# Designing a nanobody against a DUF2129 protein

The target is a DUF2129 domain-containing protein from Staphylococcaceae.

Target sequence: MLEKRIGIYIYFKQNKFIRQLKRYGHLIYVNKEKKYLLLYIYESDLPQTIEALNALKYVNDVLVSEYPNIKREYGTENFEPKDYRVI

Starting nanobody, numbered sequentially along the chain: QVQLVESGGGLVQAGGSLRLSCAASGSISSINNMGWYRQAPGKQRELVAAILGRSILKYADSVKGRFTISRDNAKNTVYLQMNSLKPGDTAVYYCNLEQFYGFTVADYWGQGTQVTVSS

Modelled complex:
């Protein structure tokens, strides 16, 4: 059974909080200079995870990626159709 | 797929002002980070100012109170208003855009625009 994953951006106040924040999902990317990170989480966890993150005083914002779904086309990634990207 | 075009650089006297523009074209996500870096000769490139995600503003300490970053979302254009310029602001200023598509972090840079502040 495939459960969809979704990316979330977490913007935080200080780099020392990366250690705690990465535990909320699968860490994909960190930018220490701009103080944000990207996690992938299961879509079913999104409401609880967003609520928990927004309650942390050291979190500035949490944004959901435009690309909530894994690409489904064989062998290619197509950037032209906007509707394709939303799914 | 994304092109960044900077403009507005030039030569200016200390105490003067310049306004930089960076127009982004192509496949621009609604969630992105846009901003400005600068690089002076013999120095590492440094972040100057950025608009992160929805509306989070970040400035280097050296420019706080003098520079203002802003964005026109309809034009996918970011601006840097630079006031009270000092000779130490002399550098090439680069526009930067970061955005995500699935598992890929896309990182785009402009060609740079020269800012020269004479004493």

Every structure here, and every gain, loss or tie in affinity, is a computed estimate rather than a measurement.

## Trial 1: T104D

Problem: The binder's Thr104, in CDR3, has no consistent contact with the target. What does a negative charge do here?

Solution: Affinity is expected to stay about the same, so the starting design remains the running best. Asp104 also finds no steady partner, which probably explains the tie, although the binder shifts and its Phe100 leaves target Tyr29.

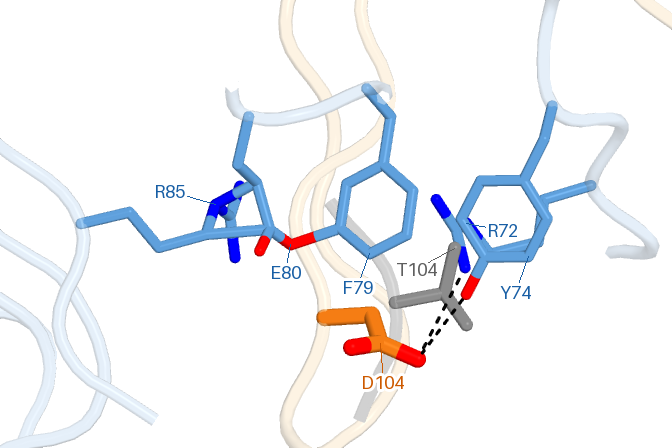
T104D near target Arg72, Tyr74 and Phe79, with the old side chain gray, the new one orange and target residues blue. The close-ups each come from a single predicted structure, whose polar contacts are dashed; the description keeps to bonds found in a majority of the models.

## Trial 2: S27D + S30D + L52F + R54H

Problem: In CDR1, Ser27 has no steady partner and Ser30 hydrogen-bonds to target Glu66. In CDR2, Leu52 rests against target Tyr11 and Lys34, while Arg54 touches target Leu63 and forms a salt bridge with Asp61. How does replacing all four turn out?

Solution: The variant is expected to be a weaker binder. It docks differently, with Phe52 against target Tyr9, Tyr11 and Leu63, and the backbones of Asp30 and His54 bonding to target Tyr67 and Glu66, respectively. The lost salt bridge may contribute, but no change is isolated.

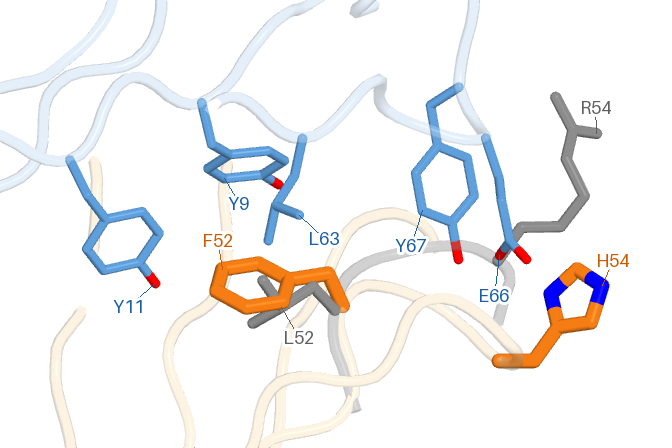
L52F + R54H with target Tyr9, Tyr11, Leu63, Glu66 and Tyr67.

## Trial 3: S30N + G53V + I56V + F100K

Problem: Ser30 bonds to target Glu66, and CDR2's Gly53 backbone and Ile56 both meet target Tyr11. Phe100, in CDR3, lies among target Tyr9, Tyr29, Tyr36 and Leu38. What follows from changing them together?

Solution: These changes are expected to reduce affinity greatly, and no reliable bound arrangement emerges. Burying lysine's charge among largely nonpolar side chains could be costly, as could crowding Gly53's position with valine.

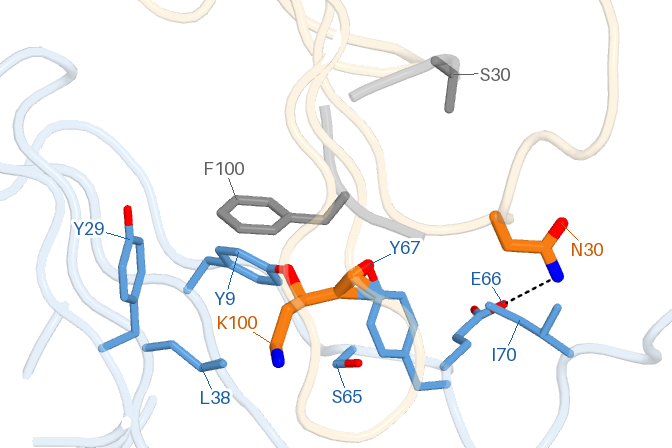
F100K + S30N with target Tyr9, Tyr29, Leu38 and Glu66.

## Trial 4: L52R

Problem: The binder's Leu52 sits against target Tyr11 and Lys34. How does arginine compare?

Solution: A much weaker binder is expected, and it cannot be placed on the target with confidence. Leucine suits a tyrosine ring and lysine's hydrocarbon stem, whereas arginine probably brings unwelcome positive charge close to target Lys34.

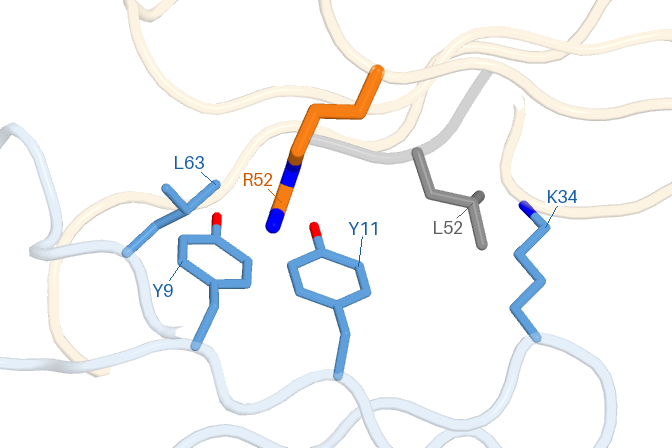
L52R on the earlier pose, with target Tyr11 and Lys34.

## Trial 5: S29P + I31W + F100L + T104D

Problem: CDR1's Ser29, like Thr104, lacks a steady contact. Ile31 touches target Tyr9 and Leu63, while Phe100 lies among target Tyr9, Tyr29, Tyr36 and Leu38. What does reshaping both loops do?

Solution: The combination is expected to enhance affinity, and all four changes enter the running best. Trp31 leans on target Leu63, Leu100 meets target Tyr9 and Tyr36, and Pro29 and Asp104 only graze the surface. As the binder shifts, its Lys58 gains a hydrogen bond and Gly53 loses one. A better fit of the nonpolar side chains is plausible, but this trial cannot assign credit.

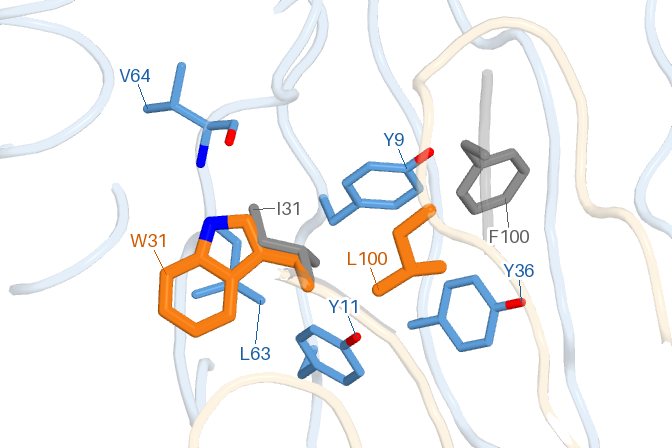
F100L + I31W with target Tyr9, Tyr36 and Leu63.

## Trial 6: K58L

Problem: Lys58, in CDR2, hydrogen-bonds to the backbone of target Glu33, touches target Lys34 and lies near target Lys35. What happens with leucine instead?

Solution: This design is expected to be a stronger binder and becomes the running best. Leu58 still touches target Lys34, and framework Tyr37 gains a hydrogen bond to target Glu33. Removing a positive charge beside two target lysines probably outweighs the lost bond.

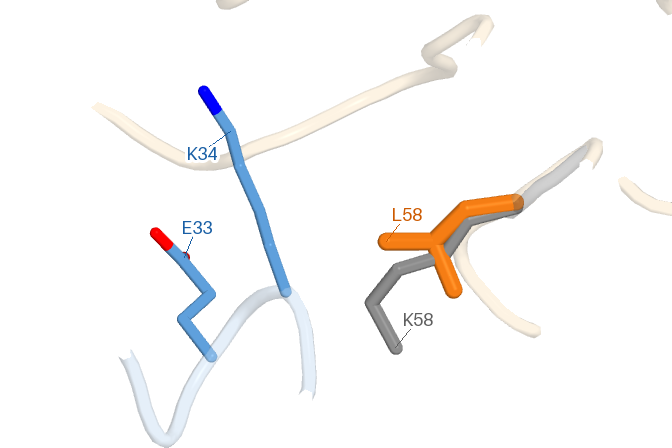
K58L with target Glu33 and Lys34.

## Trial 7: I56M + Y101F + F103L + V105R

Problem: Ile56 contacts target Tyr11 and Asn60. In CDR3, the Tyr101 backbone bonds to target Tyr9, Phe103 touches target Ile70, and Val105 touches target Tyr29. How does this set fare?

Solution: It is expected to reduce affinity sharply. Met56 keeps the same partners, Phe101 only brushes the target, Leu103 moves to target Tyr67, and Arg105 lies against target Tyr9 and Tyr29. The binder's Ser30 and Tyr37 lose hydrogen bonds. The new charge at 105 or methionine's flexibility may be responsible, but the effects are entangled.

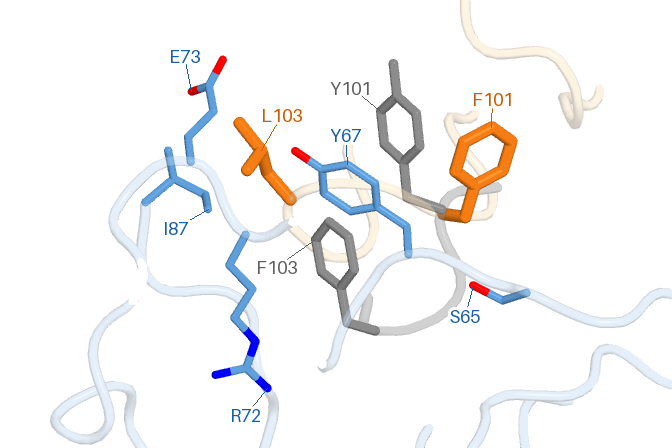
F103L + Y101F with target Ser65, Tyr67 and Arg72.

## Trial 8: I56Y

Problem: The binder's Ile56 nestles against target Tyr11 and Asn60. What does an aromatic ring with a hydroxyl do there?

Solution: The result is expected to be a far weaker binder. Tyr56 touches and hydrogen-bonds to target Asn60 but loses target Tyr11. Compact nonpolar contact with that ring seems worth more than the added polar bond.

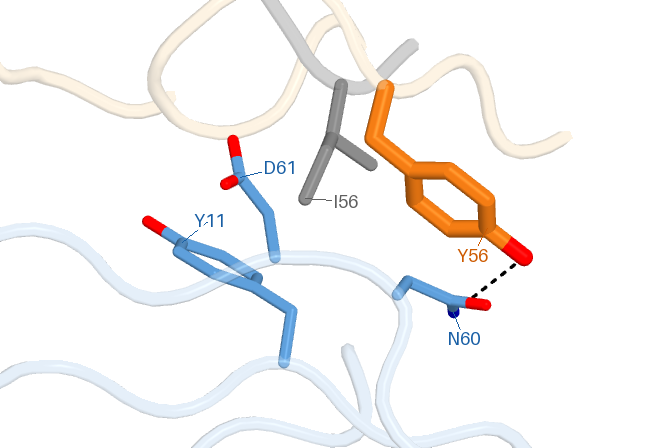
I56Y with target Tyr11, Asn60 and Asp61.

## Trial 9: N33K + R54H + E98Q + G102L

Problem: CDR1's Asn33 bonds to target Tyr11, and Arg54 pairs with target Asp61. In CDR3, Glu98 pairs with target Lys34 and bonds to target Asn31 and Tyr36, while the Gly102 backbone bonds to target Tyr40. What comes of replacing them?

Solution: Together the changes are expected to reduce affinity greatly, leaving no trustworthy model of the complex. Both salt bridges probably disappear, and leucine may be too bulky at 102, though neither explanation is tested alone.

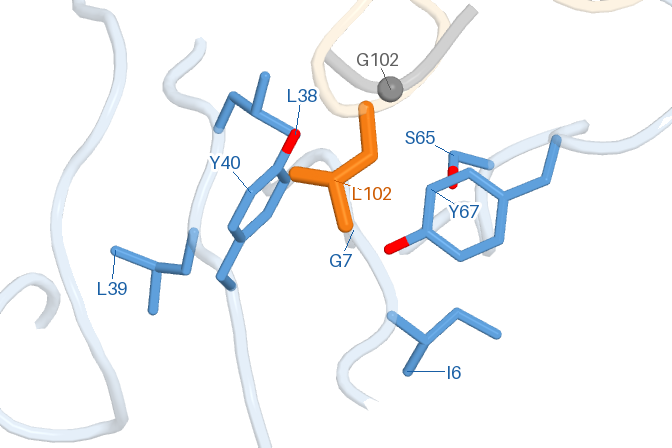
G102L on the earlier pose, with target Ile6, Gly7, Tyr40 and Tyr67.

## Trial 10: R54K + E98V + L100F

Problem: The binder's Arg54 and Glu98 form salt bridges with target Asp61 and Lys34, and its Leu100 touches target Tyr9. How do lysine, valine and phenylalanine serve in their places?

Solution: This variant is expected to be a much weaker binder, with no dependable docking arrangement. Valine cannot pair with target Lys34, making E98V a reasonable suspect, although the other changes may add to the loss.

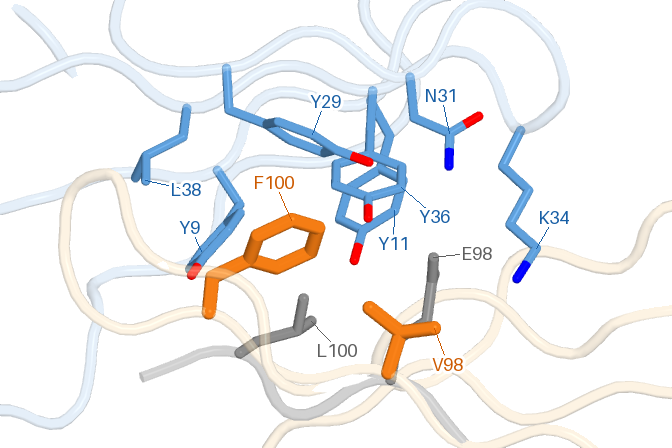
L100F + E98V on the earlier pose, with target Tyr9, Asn31, Lys34 and Tyr36.

## Trial 11: S30L + L52P + D104E

Problem: The Ser30 backbone bonds to target Glu66, Leu52 contacts target Tyr11 and Lys34, and Asp104 skims target Tyr9 and Leu38. Where do these three changes lead?

Solution: They are expected to reduce affinity substantially. The binder shifts, with Leu30 against target Glu66 and Glu104 making only light contact. Pro52 keeps target Tyr11, but both it and framework Leu47 lose target Lys34. Looser packing around that lysine may outweigh new hydrogen bonds from the binder's Trp31 and Gly53.

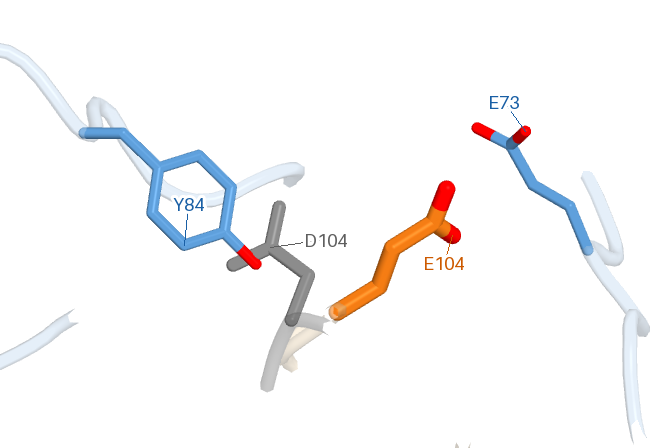
D104E with target Glu73 and Tyr84.

## Trial 12: L100F

Problem: The binder's Leu100 rests on target Tyr9. What happens when the original phenylalanine returns by itself?

Solution: The reversal is expected to reduce affinity. Phe100 reaches target Tyr9, Tyr29, Tyr36 and Leu38, and its backbone bonds to that Tyr9, while the binder's Tyr101 loses its own bond there. The larger ring may seat the neighboring loop less well, so touching more residues need not mean a better fit.

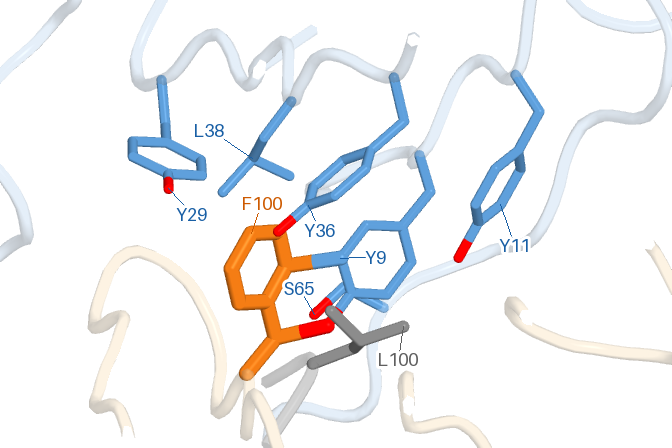
L100F with target Tyr9, Tyr29, Tyr36 and Leu38.

## Trial 13: L100V + Y101V + F103T

Problem: Leu100 and the Tyr101 backbone engage target Tyr9, and Phe103 touches target Ile70. How does CDR3 respond to three smaller, beta-branched residues?

Solution: A far weaker binder is expected. In a shifted pose, Val100 meets target Tyr9 and Leu38, Thr103 meets target Ile28, and Val101 has no lasting partner. Glu98 also stops packing against target Lys34. The shorter side chains may fill the surface poorly or alter the loop's shape.

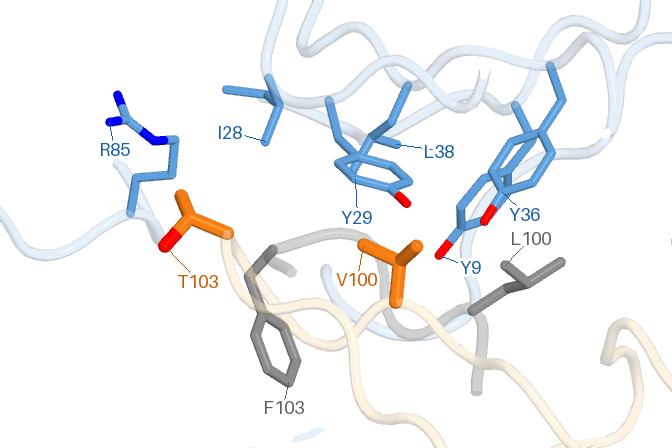
F103T + L100V with target Tyr9, Ile28 and Leu38.

## Trial 14: Y101F + G102S + F103L

Problem: The backbones of the binder's Tyr101 and Gly102 bond to target Tyr9 and Tyr40, respectively, while Phe103 contacts target Ile70. What does rewriting this stretch do?

Solution: It is expected to enhance affinity, and all three changes join the running best. Ser102 tucks against target Ile6, Tyr40 and Pro68 and hydrogen-bonds to the backbones of target Gly7, Tyr67 and Pro68, while its own backbone bonds to target Ser65 and Tyr67. Phe101 meets target Tyr67 and Ile70, and Leu103 meets target Ile28 and Tyr40. Serine's network may anchor the loop, though this trial alone cannot separate the changes.

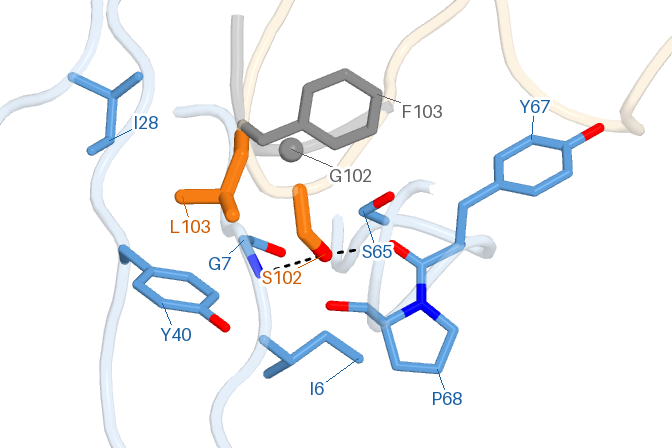
G102S + F103L with target Ile6, Gly7, Ile28, Tyr40, Tyr67 and Pro68.

## Trial 15: L103F

Problem: The binder's Leu103 lies against target Ile28 and Tyr40. How does phenylalanine compare in this setting?

Solution: Affinity is expected to be essentially unchanged, so the running best keeps leucine. Phe103 retains both partners and adds target Phe79, while the binder's Phe101 loses target Ile70. Either nonpolar side chain apparently covers this patch adequately.

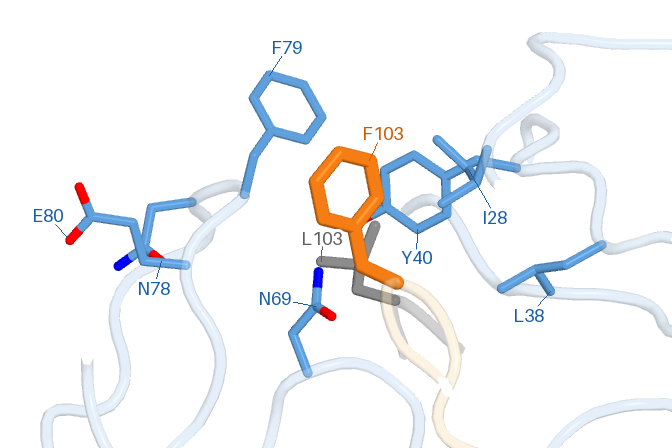
L103F with target Ile28, Tyr40 and Phe79.

## Trial 16: L52E + L58E + F101L + V105R

Problem: Leu52 and Leu58 both touch target Lys34, Phe101 rests on target Tyr67 and Ile70, and Val105 on target Tyr9 and Tyr29. What do three new charges and a leucine bring?

Solution: The design is expected to be a much weaker binder, and its placement is uncertain. Glutamates might attract target Lys34, but they sacrifice nonpolar contact and are costly to bury. V105R also appears in trial 7's large loss, which is suggestive without isolating it.

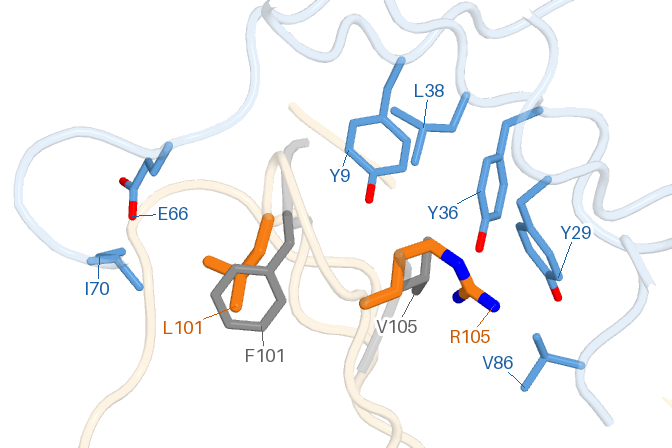
F101L + V105R with target Tyr9, Tyr29 and Ile70.

## Trial 17: S30R + R54K + Q99D + L100Y

Problem: The Ser30 backbone bonds to target Glu66, and Arg54 pairs with target Asp61. In CDR3, Gln99 bonds to target Tyr67 and Leu100 touches target Tyr9. What is the effect of exchanging all four?

Solution: This is expected to reduce affinity severely, and no convincing complex forms in the prediction. Tyrosine at 100 may share phenylalanine's drawback, but there are no reliable contacts to explain the result.

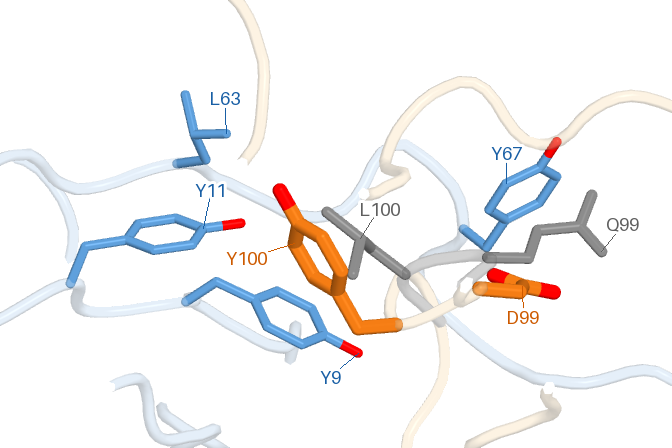
L100Y + Q99D on the earlier pose, with target Tyr9 and Tyr67.

## Trial 18: S102G

Problem: The binder's Ser102 touches target Ile6, Tyr40 and Pro68 and bonds to target Gly7, Ser65, Tyr67 and Pro68. What happens when glycine returns?

Solution: This single change is expected to reduce affinity greatly. Gly102 keeps only the backbone bond to target Ser65, and the binder's Pro29, Trp31 and Gln99 lose contacts with target Glu66 or Tyr67. Serine's contribution is now isolated: its small polar side chain probably steadies both CDR3 and CDR1 against this target loop.

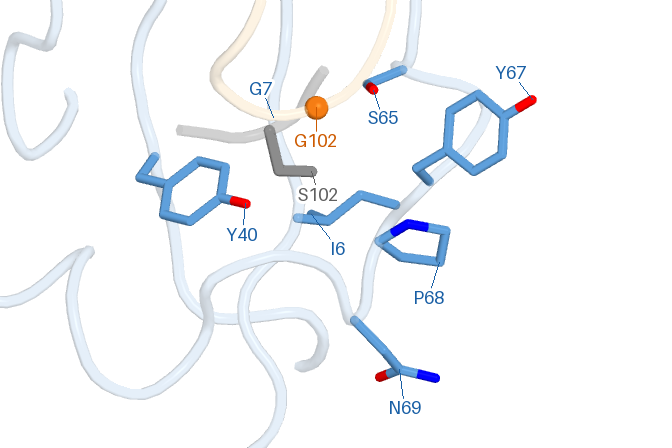
S102G with target Ile6, Gly7, Tyr40, Ser65, Tyr67 and Pro68.

## What this target wants

The overall best comes from trial 14 and is expected to be a far stronger binder than the start. It carries S29P + I31W + K58L + F100L + Y101F + G102S + F103L + T104D.

Final sequence: QVQLVESGGGLVQAGGSLRLSCAASGSIPSWNNMGWYRQAPGKQRELVAAILGRSILLYADSVKGRFTISRDNAKNTVYLQMNSLKPGDTAVYYCNLEQLFSLDVADYWGQGTQVTVSS

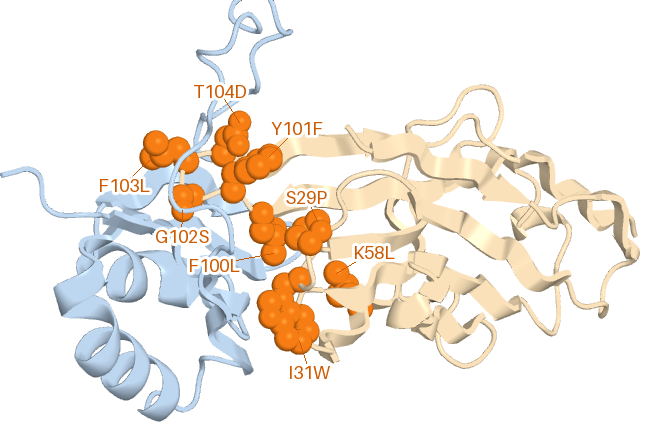
The final complex, with the target pale blue, the binder pale orange and side chains that differ from the start as orange spheres.

In CDR3, the predictions favor serine at 102, hydrogen-bonded to the backbone of target Gly7, Tyr67 and Pro68, with nonpolar neighbors. Leucine is preferred to phenylalanine at 100, against target Tyr9, while either serves at 103, against target Ile28 and Tyr40. The binder's Phe101 and Val105 extend this packing, though neither is tested alone.

Around target Tyr11 and Lys34, the predictions favor the binder's aliphatic Leu52, Ile56 and Leu58. They also support keeping the salt bridges from Arg54 to target Asp61 and from Glu98 to target Lys34, although that evidence comes only from combined changes.

The clearest things to avoid in the binder are positive charge at 52 or 58, tyrosine at 56 and glycine at 102. Arginine at 105 is also suspect, on less direct evidence.